Researcher: A methionine sits in a loop right next to a cysteine, at the site our nanobody faces on a DJ-1/PfpI domain-containing protein from Bacillales.

The target sequence is: MKKTAILLYPQFSEYELSVALSILMQGNKPSVTVGLNHQPIKGESGLSCLVDSSVDEIKFSEFDSLLLPGCMDVMTFIKEPKLTEFVKQVNSSETVIASISSSPLLLAKAGLLRGRKFTVGLTEEAIENLGVFEKENYSEDVVVKDGNIITARGRGFIRFGIEFGKALKLTFDESWYKE

The starting nanobody is: EVQLVESGGGLVQPGGSLRLSCAASGRYAGRYAMAWFRQAPGQEREFVAGIDPILGIPLYADSVRGRFTNSRDNSKNTLYLQMNSLRAEDTAVYYCAAGFHGYEDPRDPDRDPGYWGQGTLVTVSS

Predicted starting complex, target first:
Amino acid sequence: MKKTAILLYPQFSEYELSVALSILMQGNKPSVTVGLNHQPIKGESGLSCLVDSSVDEIKFSEFDSLLLPGCMDVMTFIKEPKLTEFVKQVNSSETVIASISSSPLLLAKAGLLRGRKFTVGLTEEAIENLGVFEKENYSEDVVVKDGNIITARGRGFIRFGIEFGKALKLTFDESWYKE
Amino acid sequence: EVQLVESGGGLVQPGGSLRLSCAASGRYAGRYAMAWFRQAPGQEREFVAGIDPILGIPLYADSVRGRFTNSRDNSKNTLYLQMNSLRAEDTAVYYCAAGFHGYEDPRDPDRDPGYWGQGTLVTVSS
């Protein structure tokens, strides 16, 4: 079974990953946390993380999926070309990509949203101002799946995790995430 | 926790102007999306104006677009609402609000902000 790459960056949103990570565990999906380097990463809520690997060390043929949390500092997605290049290199027609909140901006910069329906945790005004999105394909839905790409708004993190697990064809009990 | 203090409400004639202020303080106050809402008697609370939390772009309800100007002074964590060409239907209690999720659209009808001010009454009457 190929691995899921979980891309982490300073100020990443911990809660947005919570259900997806739980589902990867239930489905016995091997996963690797990947950072820009090996320095400790502090999430937006203060969780300190050490990553398993870095973008420069990854063997792309070992991965069939990519999980991207949001980031409070969108400049990370704009000014870090290593993140964009990593996403391009992991991507294939069969790679399942799950991107939540602000992180679909990284997919757009990488050209992966071209011709695809998507959502993103940004206002329509921000989408227009950033200039990398195809606004005609933007949806206000909480979670959008178009082929191999799942995009979501941050508040949709439960449904986002469930849709990711389904796209990976994992066995898991979604009643764990219901009240 | 975030504390929000509104000021600037009052009585004004139709066609007049008023300027509302909302000072935000407390832990992480600068990270929250902030917006103005209003509630007229017997009506649901409605969005009036806000600031896009990522790029700082002003956002408006259609009913106030062109008449109200929303702005934020980040150095003071203060949100302003300049209200011009006021009409009787603008009469309401105006609330300042801040949300837990800094990048959510304050106009989303399925999402309530987590923090509210006390409200300031605006009355437009001849």

Modeller: That is the target's M72, numbering each chain sequentially rather than by an antibody scheme. Every structure and binding outcome here is a computed prediction, with no measurement behind it.

Researcher: If we swap in D108L, in the binder's CDR3, does it hold onto the target any differently?

Modeller: Yes, it is predicted to lose hold. D108 forms a salt bridge with the target's R155, which uncharged leucine cannot replace. That may explain why the variant has no reliable pose. The starting design remains the current lead.

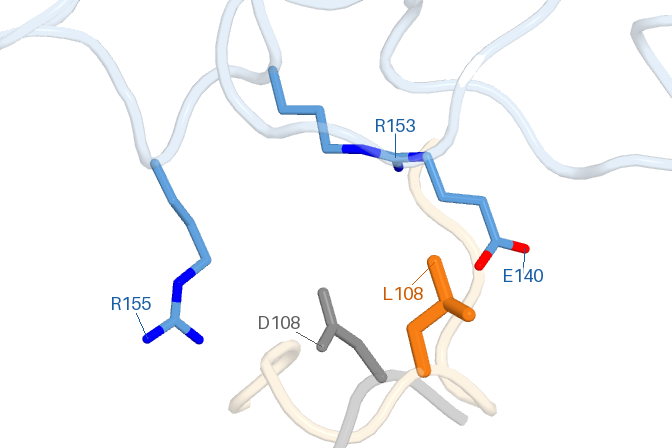
D108L near target E140, R153 and R155, with the old side chain gray, the new one orange and target residues blue. Here and below, any dashes link polar atoms that lie close in one sampled model; the discussion ignores those that don't recur across predictions.

Researcher: Would Y103W, E104Q and R107I together, all in CDR3, change binding?

Modeller: Yes, predicted binding is far weaker. In the current lead, Y103 hydrogen-bonds to target E44 and rests against C71, M72 and S101. E104 lies against target R155, and R107 pairs with target E125. The variant adds bulk and removes charges, but its placement is uncertain and no single mutation can be blamed. We drop it.

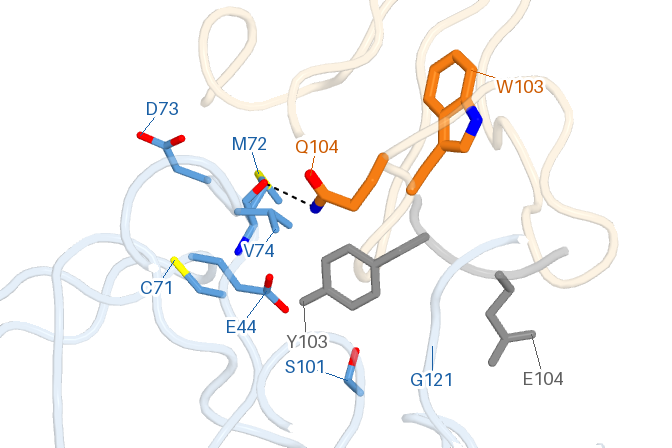
Y103W and E104Q, with target residues including E44, C71, M72 and G121.

Researcher: Estimate whether Y103N improves, impairs or maintains binding.

Modeller: It likely maintains it. The tyrosine's packing and its bond to E44 go, while asparagine hydrogen-bonds to the target's S102 and C71 backbone. A small polar group apparently compensates for the ring. With no gain, we keep Y103.

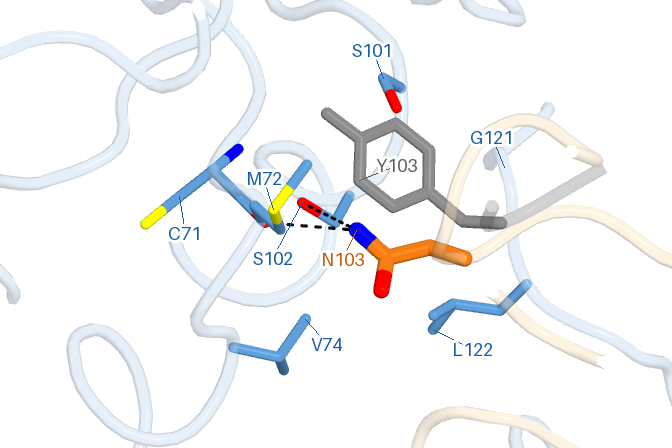
Y103N, with target residues including C71, M72 and S102.

Researcher: With I57A in CDR2, does the binder hold on any differently?

Modeller: Yes, its predicted hold weakens. I57 packs against E125 and N129 on a target helix, whereas the alanine variant cannot be placed with confidence. A methyl group is probably too short to cover that surface, so I57 stays.

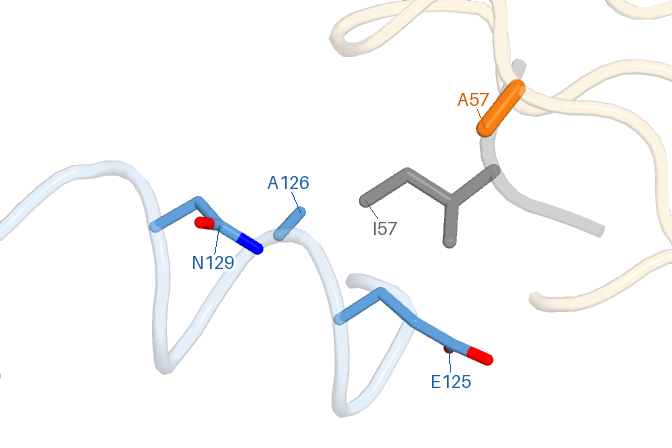
I57A beside target E125, A126 and N129.

Researcher: Would D52E, also in CDR2, bind differently from the current lead?

Modeller: Yes, more strongly in the prediction. D52 touches and hydrogen-bonds to target T123. Glutamate gives up the bond but packs against both T123 and A126, so its extra reach may be what helps. Elsewhere, binder Y32 meets target M72 and binder I54 meets target L130. Binder H101 gains a hydrogen bond to target E44, while R31 and Y103 lose theirs. This variant becomes the current lead.

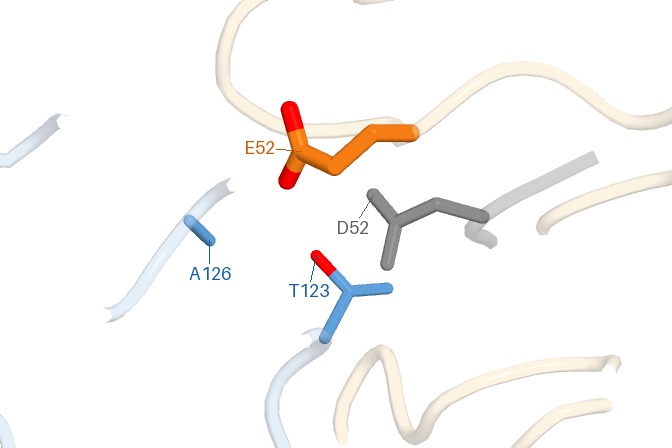
D52E beside target T123 and A126.

Researcher: What is your estimate for R31K in CDR1, L55I in CDR2 and Y103I in CDR3 together?

Modeller: They likely impair binding severely. In the current lead, R31 hydrogen-bonds to target Q11 and lies against M72, L55 covers target N129 and L130, and Y103 touches target M72 and V74 while bonding to the M72 backbone. No trustworthy pose emerges for the variant. Even the conservative swaps alter shape, but their effects cannot be separated, and none is kept.

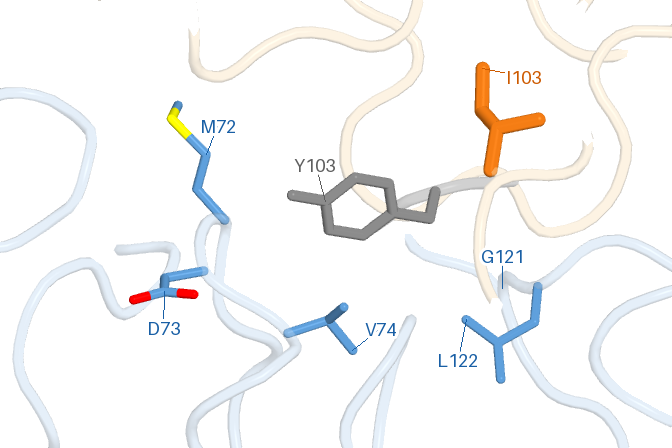
Y103I laid onto the earlier design's pose, with target residues including M72, V74 and L122.

Researcher: If we swap in I57L, does the hold change?

Modeller: Yes, it is expected to loosen. Leucine keeps the contact with target E125 but misses N129. Binder E52 also loses target A126, and I54 loses L130. Since alanine fares worse too, this spot seems to need isoleucine's shape as well as its size. We retain I57.

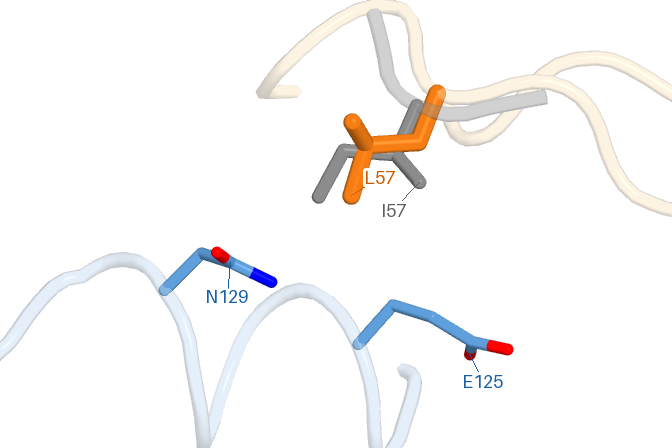
I57L beside target E125 and N129.

Researcher: Would P109I, in CDR3, make binding any different?

Modeller: Yes, it is predicted to be stronger. Neither side chain touches the target steadily, and the Y32–M72, I54–L130 and H101–E44 contacts between binder and target disappear. The contacts don't explain the gain, though removing proline might let the loop settle differently. The current lead now carries D52E and P109I.

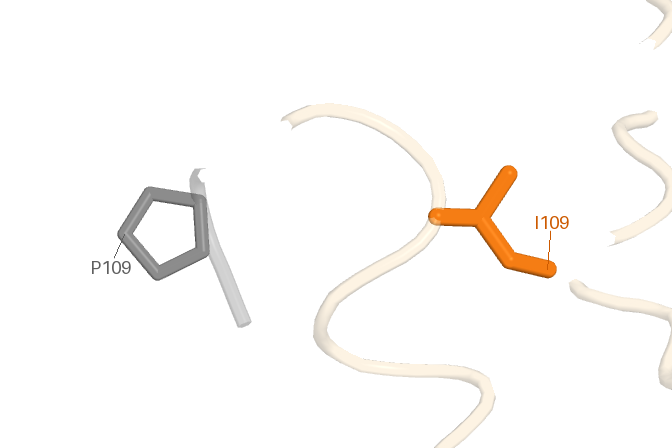
P109I, with the old binder laid onto the new pose and no target residue close enough to draw.

Researcher: Estimate what R107F does to binding.

Modeller: It likely impairs it greatly. Arginine's salt bridge to target E125 is lost, phenylalanine finds no lasting contact, and binder D105 leaves target T123. Binder R31 gains a bond to the E44 backbone, L55 reaches A126, and E104 pairs with R155, but these apparently cannot replace the charge pair. R107 stays.

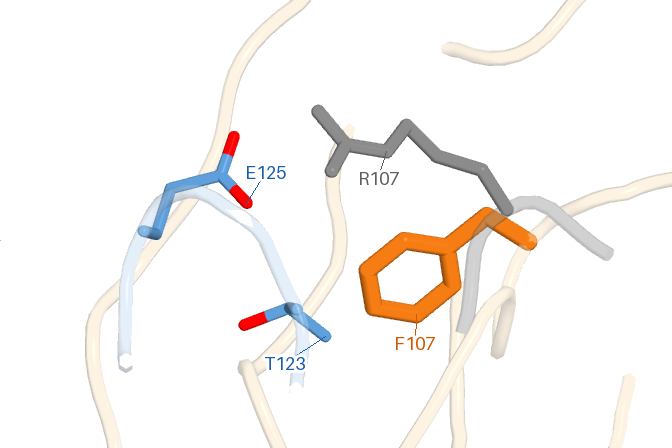
R107F near target T123 and E125.

Researcher: Does the binder hold on differently with D110P, further along CDR3?

Modeller: Not really; the predicted hold is as before. Neither residue has a stable contact with the target, and the loop seems to tolerate the stiffer backbone. The current lead is unchanged.

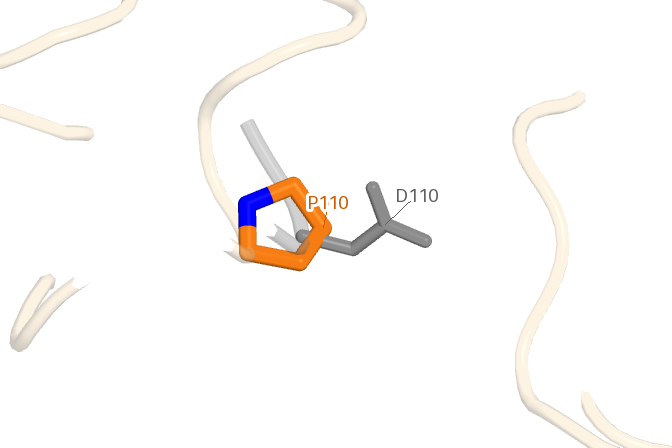
D110P, with no target residue close enough to draw.

Researcher: Would H101R, also in CDR3, alter binding?

Modeller: No, predicted binding is essentially the same. Histidine rests against target Y15, while arginine settles on no partner, and binder R31 picks up a hydrogen bond to target Q11. The Y15 contact appears dispensable, but this variant is not adopted.

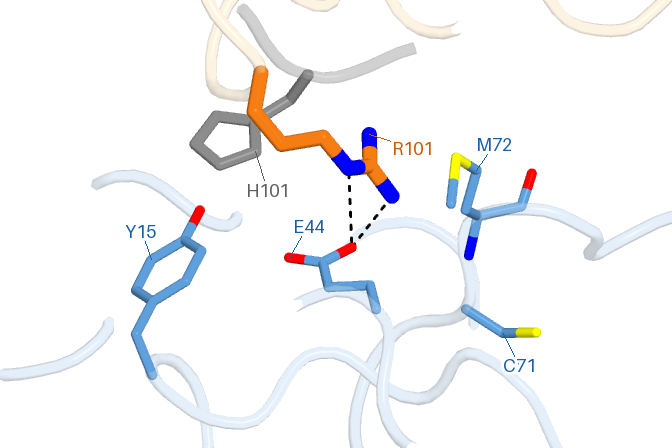
H101R with target Y15, E44, C71 and M72.

Researcher: Does R31Q improve, impair or maintain binding?

Modeller: It likely maintains it. Here R31 lies against target M72 and forms a salt bridge with D73. Glutamine only grazes those residues and Q11, but binder Y28 now reaches M72 and Y103 reaches V74, perhaps compensating. We stay with R31.

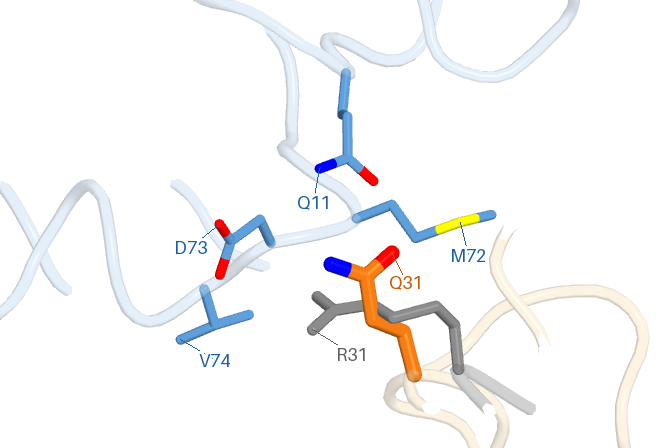
R31Q with target Q11, M72, D73 and V74.

Researcher: If we swap in Y32E, L59M and Y103R, one in each CDR, does the hold change?

Modeller: Yes, the modelled hold is weaker. Y32's light touch on target M72 vanishes with glutamate, while M59 packs against target E125 just as leucine does. Y103 rests on M72, but arginine merely brushes target Y15, and binder R31 leaves M72 too. Uncovering that hydrophobic methionine is a plausible cost, though no mutation is isolated. We discard the set.

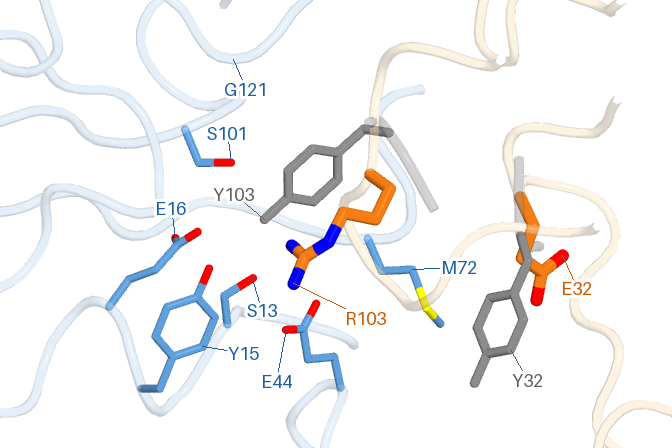
Y103R and Y32E, with target residues including Y15, E44 and M72.

Researcher: Would R107L bind differently from the current lead?

Modeller: Yes, far more weakly by prediction. Leucine makes no steady contact in place of the E125 salt bridge. Binder D105 again loses target T123, and L55 shifts from N129 to A126. Binder E104 gains bonds to target R155 and the G154 backbone without rescuing the variant. Aromatic and aliphatic replacements both fall short, suggesting that the positive charge matters. We keep R107.

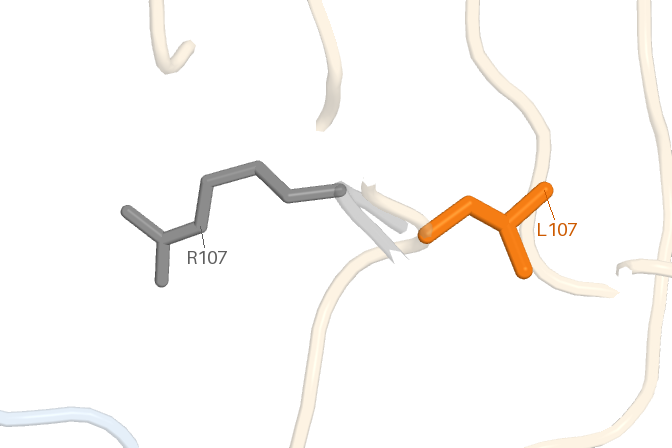
R107L, with the old binder laid onto the new pose and no target residue close enough to draw.

Researcher: Estimate the effect of P53W in CDR2 with H101R and P113D in CDR3.

Modeller: They likely improve binding. P53 has no steady contact, whereas tryptophan packs against target M72, S102 and L122. R101 trades histidine's contact with Y15 for a faint one with target R155, and position 113 stays free of stable contacts. Binder E104 gains a salt bridge to R155, while R31 leaves M72. A large ring on a mostly hydrophobic patch is an appealing explanation, especially as H101R alone changes little, but neither P53W nor P113D is isolated. All three are carried forward.

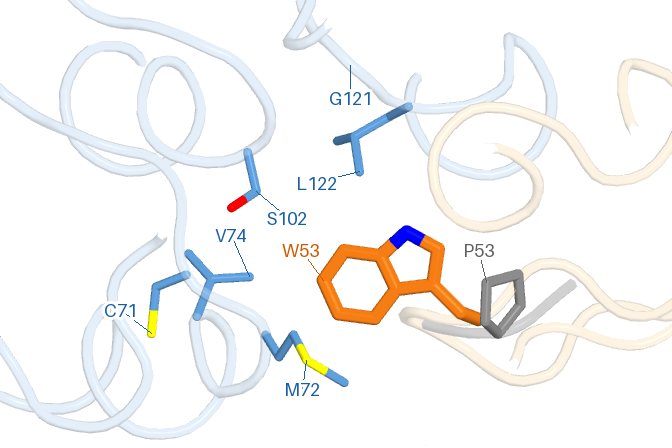
P53W with target residues including M72, S102 and L122.

Researcher: Which design comes out best overall?

Modeller: That one, carrying D52E, P53W, H101R, P109I and P113D. It is predicted to bind far better than the start, with a confidently modelled interface.

Its sequence is: EVQLVESGGGLVQPGGSLRLSCAASGRYAGRYAMAWFRQAPGQEREFVAGIEWILGIPLYADSVRGRFTNSRDNSKNTLYLQMNSLRAEDTAVYYCAAGFRGYEDPRDIDRDDGYWGQGTLVTVSS

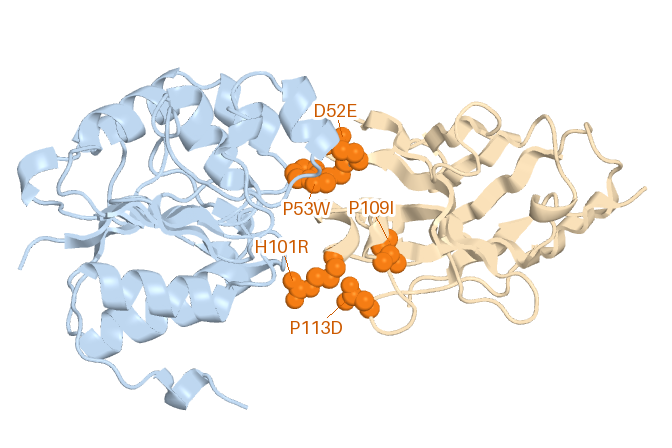
The final complex, with the target pale blue, the binder pale orange and side chains that differ from the start as orange spheres.

Researcher: So what does this target want from a binder?

Modeller: The predictions favor hydrophobic packing from CDR2 alongside complementary charges from CDR3. Binder W53 and I54 cover the target patch around M72, V74, M75 and L122, with Y103 also on M72. L55, I57 and L59 line the helix bearing E125, N129 and L130. Isoleucine is preferred at 57, and glutamate over aspartate at 52, facing T123 and A126.

The clearest preference is for arginine at 107, opposite target E125. Acidic side chains suit the target's R153 and R155: binder E104 pairs with both in the final model and also bonds to the T123 and G154 backbone. D108 matters in the starting design, although it is not among the final contacts.

Positions 31, 101, 103 and 110 each tolerate the single substitution tried, and I109 is favored without steadily touching the target. The predictions argue against hydrophobic replacements at 107 or 108, against shrinking or reshaping I57, and perhaps against leaving the target's M72 uncovered.